# Nanobody variants against ribosomal protein bL21

The target was the large ribosomal subunit protein bL21 from the Parcubacteria group.

Target sequence: MDFAIIQTYGKQYTVAEGDVIKLSVRMEENSKTMNFDEVLLVHKDGKTVVGKPFISNASVAGEVVDQGRDRKIIIFKYKPKKRYRVTRGHRQDFARVKIGKITA

Starting nanobody, numbered sequentially rather than by an antibody scheme: QVQLQESGGGLVQSGGSLRLSCAASRNISSFVLMGWYRQAPGNQRELVASILSDGSTVYVDSVKGRFTISRDIAENTVYLQMNSLNPEDTAVYYCKGIERRRGEWNEYWGKGTQVTVSS

Predicted complex (target, then binder):
Amino acid sequence: MDFAIIQTYGKQYTVAEGDVIKLSVRMEENSKTMNFDEVLLVHKDGKTVVGKPFISNASVAGEVVDQGRDRKIIIFKYKPKKRYRVTRGHRQDFARVKIGKITA
Amino acid sequence: QVQLQESGGGLVQSGGSLRLSCAASRNISSFVLMGWYRQAPGNQRELVASILSDGSTVYVDSVKGRFTISRDIAENTVYLQMNSLNPEDTAVYYCKGIERRRGEWNEYWGKGTQVTVSS
């Protein structure tokens, strides 16, 4: 099967066409597409190419299929010497991207 | 779950050879890709060599002609034969396996084995 290893927003993903990946990113309101050009490895049509660190002229297409903000993440701190507790909510923007054509 | 265990690292003189082994706890023929990565102090972990399910291999340029990746499906083991070693090959070497099950990618790493090449 064809697949690629891409790097985006500091993380690596192994992807095949039709996969959906979740990215911790804020997208512009009208964004419907992404293009991943930091491609570390492509296996396509029985051939495998590896980058140095990225493959020249390789790309992976993406379609934004969902976006929003994750549920609140509560960060708890306890400081015994000061006898107080700190609870903090943190929300993270996300996008789900359907992987399309792998070009190498 | 799959466990990968590296062995064969050690200290070797420049120009020498080592053979690394990566034993898997399960049948490796189901892996889409297995490979070797390395990480020197202060650097990011980098690909060295990969072997795919069809037996085809790829190498980064810095090791071509010196390193050979191979596998023994009956022993569930992947090997890295390292020849003509130089001090720049000093790193922790990690075994990696990638499989696709039920439409999902599963990625497994070994704990690493140290390779030190003295001048």

Every structure and every change in binding described here was a computed prediction, not a measurement.

## 1. Positions 54 and 105

We begin with two nanobody mutations, Asp54 to Ser in CDR2 and Trp105 to Met in CDR3. This variant ranked far worse than the starting design and could not be placed reliably on the target.

Asp54 had only grazed the target's His43. Trp105, though, had lain against the target's Phe3, Thr14 and Val15, with hydrogen bonds to Asp19 and the Thr14 backbone. Methionine lacks both the broad ring and its NH donor, making it the likelier cause.

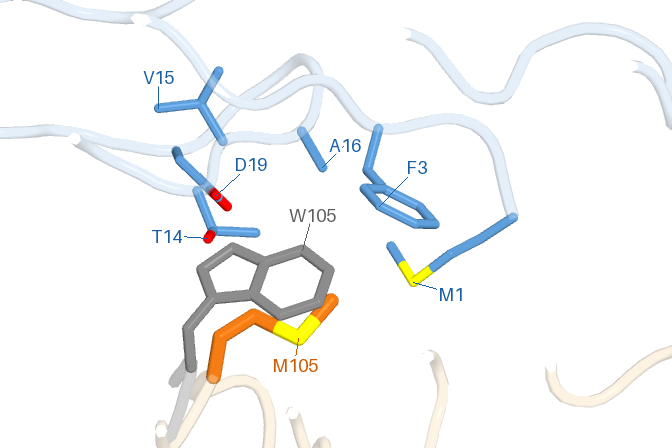
Trp105 to Met, laid onto the earlier pose, near target Phe3, Thr14, Val15 and Asp19, with the old side chain gray, the new one orange and the target's residues blue. These views use one predicted model apiece and draw its polar contacts as dashes; the discussion ignores those that don't recur across predictions.

## 2. Positions 33 and 96

With Leu33 to Tyr in CDR1 and Lys96 to Tyr in CDR3, the nanobody was predicted to bind much worse, and its position on the target became uncertain.

Leu33 had nestled against the target's Phe3 and Leu41, while Lys96 just reached its Ile5. Two large, rigid rings may have crowded this hydrophobic surface.

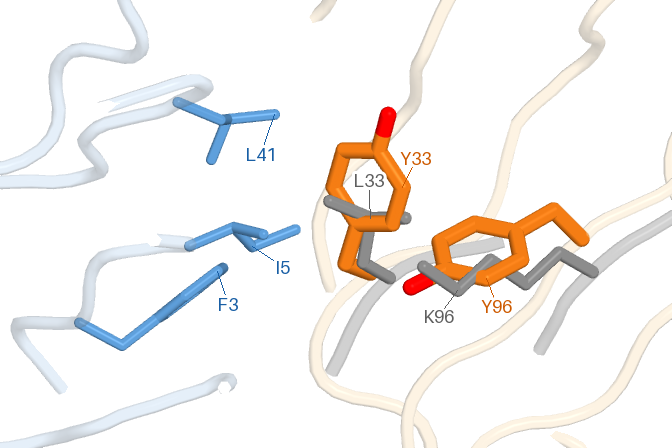
Leu33 to Tyr and Lys96 to Tyr, with target Phe3, Ile5 and Leu41.

## 3. Positions 56 and 107

Next came Ser56 to Arg in CDR2 with Glu107 to Asp in CDR3, a pair that ranked far worse. No dependable binding arrangement emerged.

The original side chains had only brushed the target, Ser56 at Thr48 and Glu107 at Thr14, so lost contacts explained little. Perhaps a long, positive arginine was unwelcome near the target's Lys47.

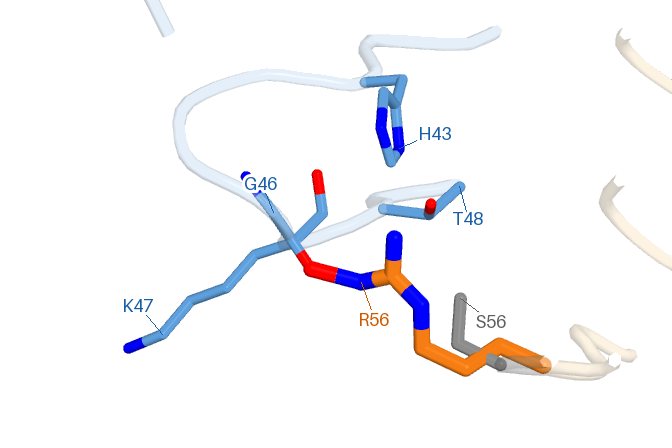
Ser56 to Arg, with target His43, Gly46, Lys47 and Thr48.

## 4. Positions 33 and 98

What about Leu33 to Ala together with Ile98 to Thr in CDR3? Predicted binding was much worse, with no trustworthy model of the complex.

Alanine would struggle to reach the target's Phe3 and Leu41 as leucine had. Threonine also put a hydroxyl where Ile98 had lightly met the target's Ile5 and Thr14. Both mutations removed nonpolar surface, and either could have been responsible.

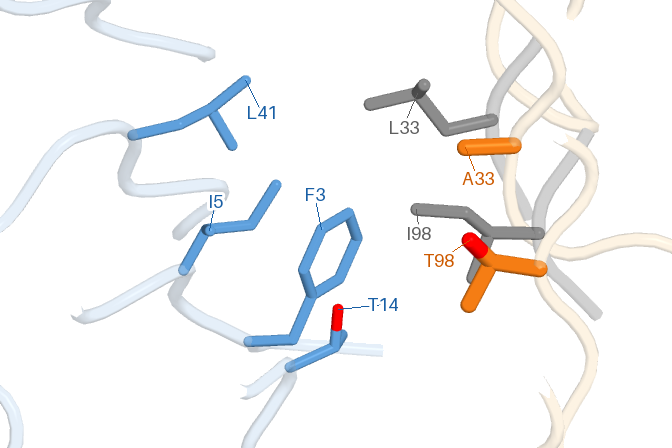
Leu33 to Ala and Ile98 to Thr, with target Phe3, Ile5, Thr14 and Leu41.

## 5. Positions 54 and 107

Asp54 to Glu, combined with Glu107 to Arg, ranked far below the current lead, still the starting design. The nanobody no longer docked convincingly.

The first mutation lengthened an acid beside the target's His43, and the second reversed a charge beside its Thr14. Both old contacts had been faint, and they did not account for so large a drop.

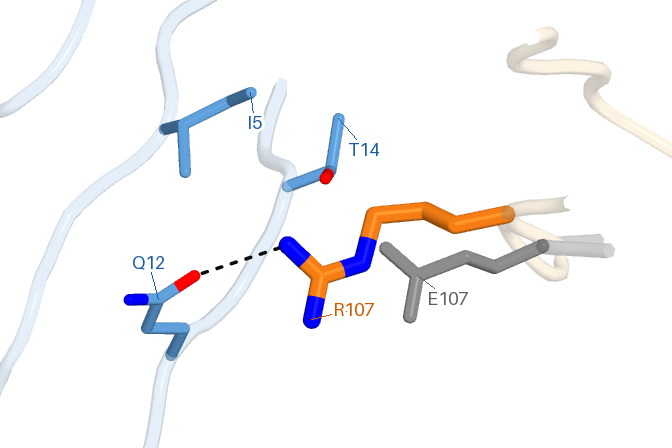
Glu107 to Arg, with target Ile5, Gln12 and Thr14.

## 6. Positions 33 and 52

This variant carried Leu33 to Gln and, in CDR2, Leu52 to Asn. It was predicted to bind far worse, and its orientation was left in doubt.

The two leucines had shared the target's Phe3, with Leu33 also covering Leu41 and Leu52 covering His43 and Thr48. Amides are costly to bury without hydrogen-bond partners, which plausibly made them a poor match for this patch.

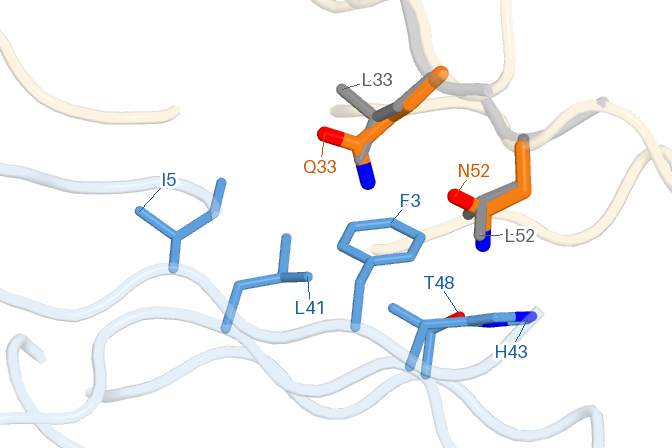
Leu33 to Gln and Leu52 to Asn, laid onto the earlier pose, with target Phe3, Leu41, His43 and Thr48.

## 7. Positions 52 and 100

Pairing Leu52 to Ile with Arg100 to Glu in CDR3 gave a much worse ranking and no reliable placement.

Isoleucine preserved leucine's size and hydrophobicity. Arg100, however, had rested against the target's Met1 and formed a salt bridge with its Asp19. Glutamate would set one negative charge against another, so suspicion fell mainly on that mutation.

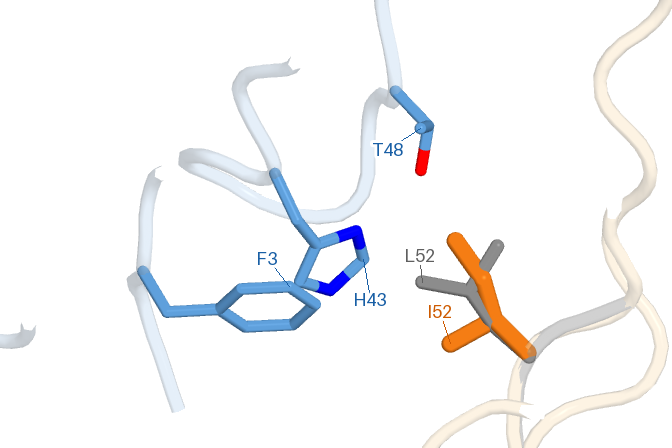
Leu52 to Ile, laid onto the earlier pose, with target Phe3, His43 and Thr48.

## 8. Positions 52 and 58

Leu52 to Ile appeared again, now with Val58 to Ala in CDR2. The variant ranked about level with the current lead and was not adopted.

Ile52 kept the target's His43 and Thr48 but let go of Phe3, and Ala58 still met Thr48 as valine had. Isoleucine could therefore be accommodated, which strengthened the case against Glu100 in the previous variant.

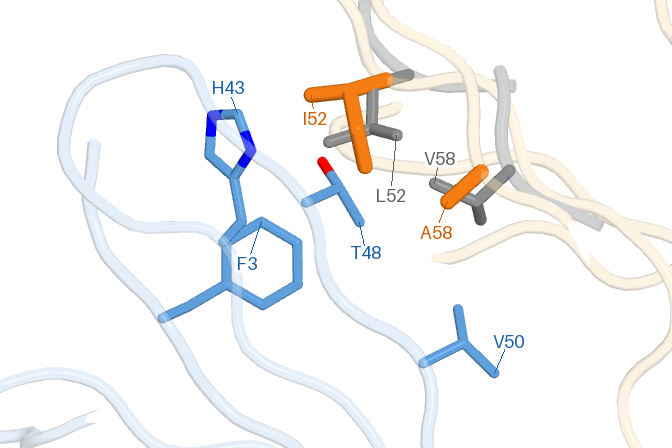
Leu52 to Ile and Val58 to Ala, with target Phe3, His43, Thr48 and Val50.

## 9. Position 33

On its own, Leu33 to Tyr was predicted to bind far worse. Once more the model of the complex was unreliable.

So this mutation did not need Tyr96 to do harm. The space against the target's Phe3 and Leu41 apparently suited a compact aliphatic group better than a long ring tipped with a hydroxyl.

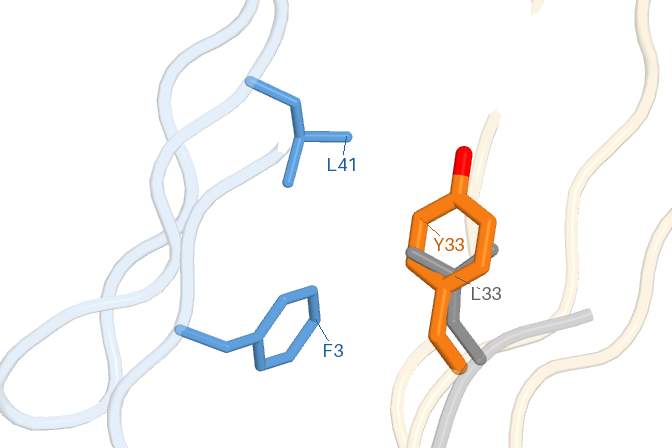
Leu33 to Tyr, with target Phe3 and Leu41.

## 10. Positions 52 and 56

Then came Leu52 to Arg and Ser56 to Leu. Together they ranked much worse, leaving the nanobody without a credible position.

Arginine brought length and charge to the spot where leucine had fitted against the target's Phe3, His43 and Thr48. Leu56, meanwhile, replaced a small polar group near the target's Thr48 with a greasy one. Their effects could not be separated.

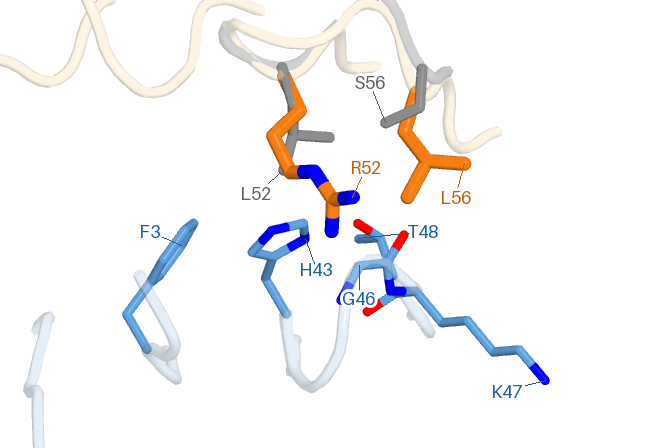
Leu52 to Arg and Ser56 to Leu, laid onto the earlier pose, with target Phe3, His43, Lys47 and Thr48.

## 11. Positions 52 and 56

At the same two positions, Leu52 to Val and Ser56 to Asp ranked better. Both were carried forward into the current lead.

Where serine had hardly met the target's Thr48, Asp56 hydrogen-bonded to both its side chain and its backbone. Val52 stayed against the target's His43 and Thr48, though not Phe3. Elsewhere, the nanobody's Asp54 gained a hydrogen bond to His43, and its Leu33 slipped away from the target's Leu41. The new hydrogen bonds offered a plausible explanation, but neither mutation was tested alone.

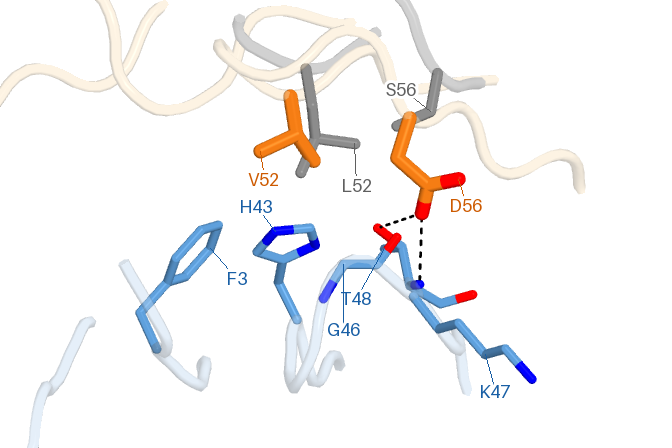
Leu52 to Val and Ser56 to Asp, with target Phe3, His43, Lys47 and Thr48.

## 12. Position 58

Val58 to Gly was predicted to bind better, and this variant became the current lead.

Valine had been pressing against the target's Thr48 and Val50, which glycine only skimmed. Yet the nanobody's Leu33 regained the target's Leu41, framework Leu47 reached that residue too, and Asp56 settled against the target's Gly46. The nanobody's Trp105 did lose the target's Val15. Removing a side chain may have let the surrounding surfaces fit together more closely.

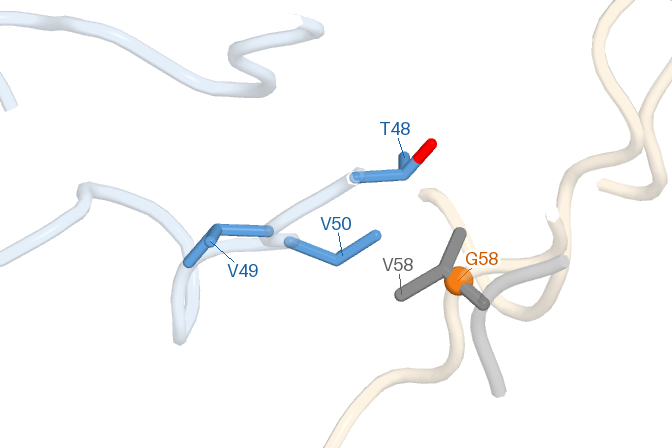
Val58 to Gly, with target Thr48, Val49 and Val50.

## 13. Positions 58 and 98

Gly58 to Gln with Ile98 to Leu fell far below the current lead in rank, and the docking became doubtful.

Glutamine put bulk back beside the target's Thr48 and Val50, where valine, alanine and glycine had all been workable. It may simply have been too long, although leucine's different branching near the target's Ile5 and Thr14 could also have mattered.

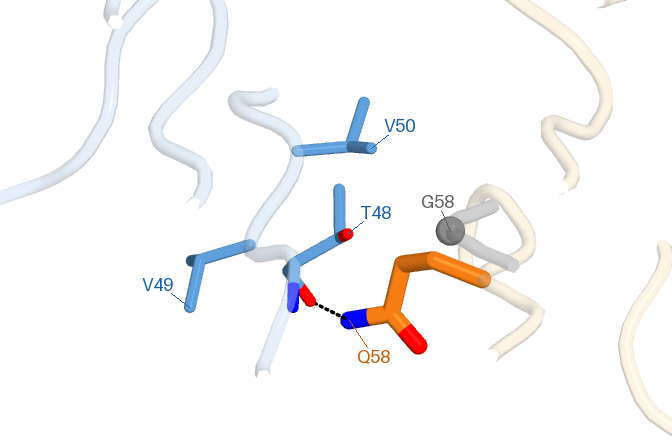
Gly58 to Gln, with target Thr48, Val49 and Val50.

## 14. Positions 96 and 100

Two CDR3 mutations, Lys96 to Asn and Arg100 to Tyr, made predicted binding much worse. The complex could not be modelled with confidence.

Lys96 had made only glancing contact with the target's Ile5. Tyrosine might cover the target's Met1 as Arg100 had, but could not form its salt bridge with Asp19. Both variants lacking this arginine had now fared badly, each with a second mutation present.

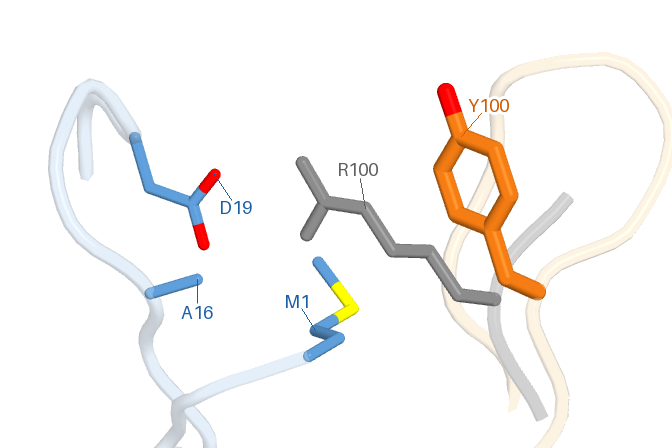
Arg100 to Tyr, laid onto the earlier pose, with target Met1, Ala16 and Asp19.

## 15. Position 98

The single mutation Ile98 to Pro ranked far worse.

Proline actually sat more firmly against the target's Thr14 than isoleucine had, while giving up the light touch on Ile5, and the nanobody's Glu107 gained a hydrogen bond to Thr14. Over in CDR2, however, Asp56 lost contact with the target's Gly46 and Lys47. Proline restricts the backbone and lacks an amide hydrogen, so it may have distorted CDR3. The contacts alone did not explain the size of the drop.

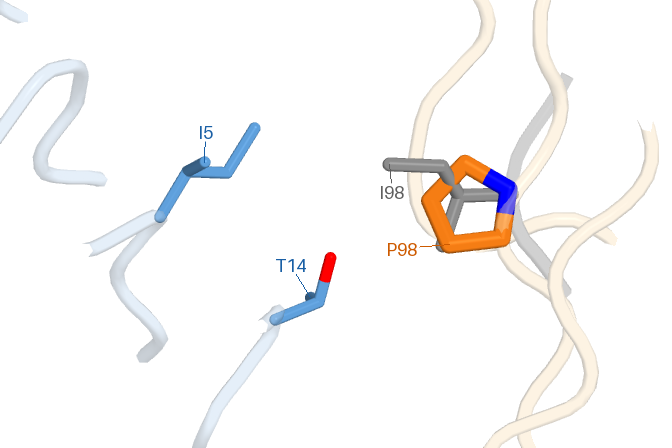
Ile98 to Pro, with target Ile5 and Thr14.

## 16. Position 105

And Trp105 to His? The nanobody was predicted to bind far worse, with no clear place on the target.

In the current lead, tryptophan spanned the target's Met1, Phe3 and Thr14 and hydrogen-bonded to Asp19 and the Thr14 backbone. Histidine is aromatic and can donate a hydrogen bond, but is smaller and more polar. As with methionine earlier, the replacement probably could not supply broad coverage and a well-placed donor together.

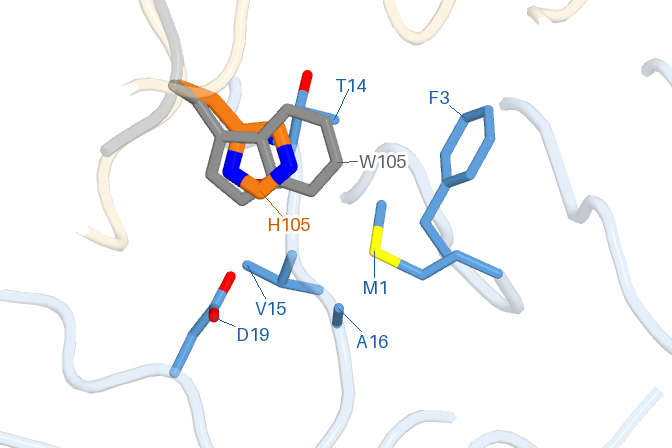
Trp105 to His, with target Met1, Phe3, Thr14 and Asp19.

## 17. Position 56

Changing Asp56 to Phe produced a much worse ranking.

The ring lay against the target's Lys47 and Thr48, but the hydrogen bonds to Thr48 and the contact with Gly46 were gone. The nanobody's Asp54 also lost its bond to the target's His43, and Val52 lost the contact it had by then made with Phe3. A new hydrogen bond from the nanobody's Glu107 to the target's Thr14 did not compensate. With arginine and leucine also appearing in poorly ranked variants, this site seemed to prefer a short hydrogen-bond acceptor.

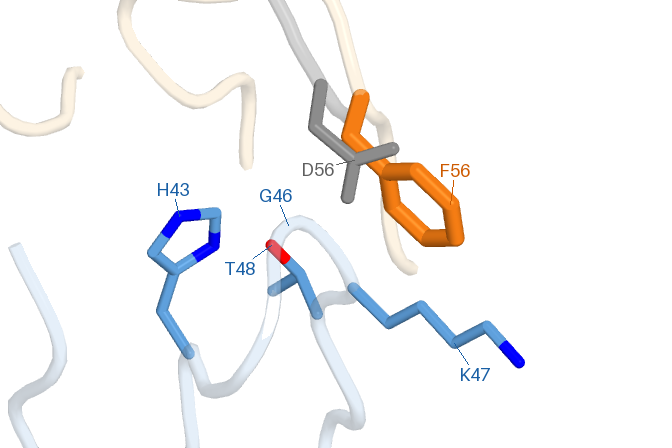
Asp56 to Phe, with target His43, Gly46, Lys47 and Thr48.

## 18. Positions 33 and 107

Leu33 to Ile, together with Glu107 to Asp, was predicted to bind better, and both mutations were kept.

Ile33 held the same target partners, Phe3 and Leu41. Asp107 lightly touched the target's Thr14, whereas glutamate had no steady contact in the current lead, and the nanobody's Ile98 now sat snugly against Thr14. These modest adjustments did not reveal which mutation helped. Asp107 was evidently tolerable, however, pointing to Arg56 as the likelier problem in variant 3.

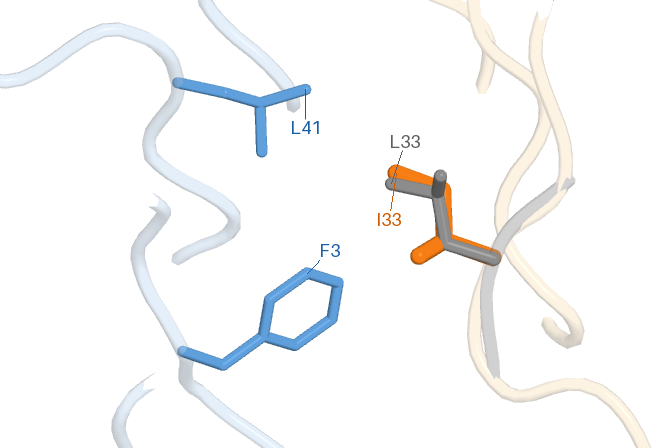
Leu33 to Ile, with target Phe3 and Leu41.

## The overall best design

That last variant was the best overall, ranking far better than the start, with a confidently predicted interface. It carried Leu33 to Ile, Leu52 to Val, Ser56 to Asp, Val58 to Gly and Glu107 to Asp.

Final sequence: QVQLQESGGGLVQSGGSLRLSCAASRNISSFVIMGWYRQAPGNQRELVASIVSDGDTGYVDSVKGRFTISRDIAENTVYLQMNSLNPEDTAVYYCKGIERRRGEWNDYWGKGTQVTVSS

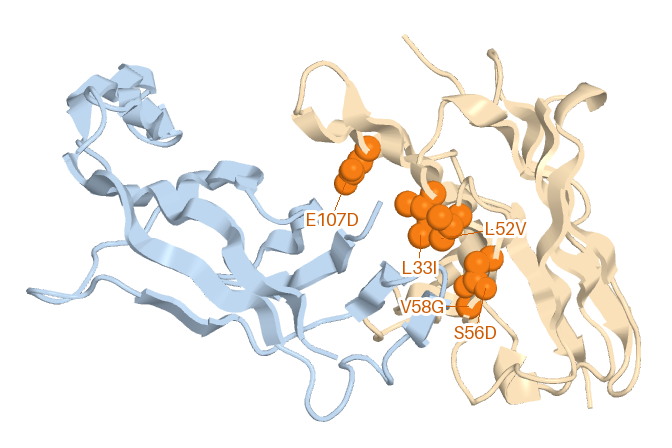
The whole final complex, with the target pale blue, the nanobody pale orange and the side chains that differ from the start as orange spheres.

## What this target wants from a binder

The predictions favored compact, branched hydrophobic side chains around the target's Phe3 and Leu41, supplied by the nanobody's Val32, Ile33 and Val52. Framework Leu47 extended that cover to the target's Val50, while position 58 did best with no side chain.

Around this patch, they favored well-placed polar partners. In CDR2, Asp54 and Asp56 hydrogen-bonded to the target's His43 and Thr48, respectively. In CDR3, Trp105 combined a broad ring with bonds to the target's Thr14 backbone and Asp19, Arg100 paired with that same aspartate, and Ile98 rested against Thr14. Framework Asp61 kept a salt bridge to the target's Lys52, though its importance was never tested.

The clearest things to avoid, each isolated by a single mutation, were tyrosine at binder position 33, phenylalanine at 56, proline at 98 and histidine at 105. Less directly, the predictions argued against polar residues at 33 and 52, a long side chain at 58 and the loss of positive charge at 100.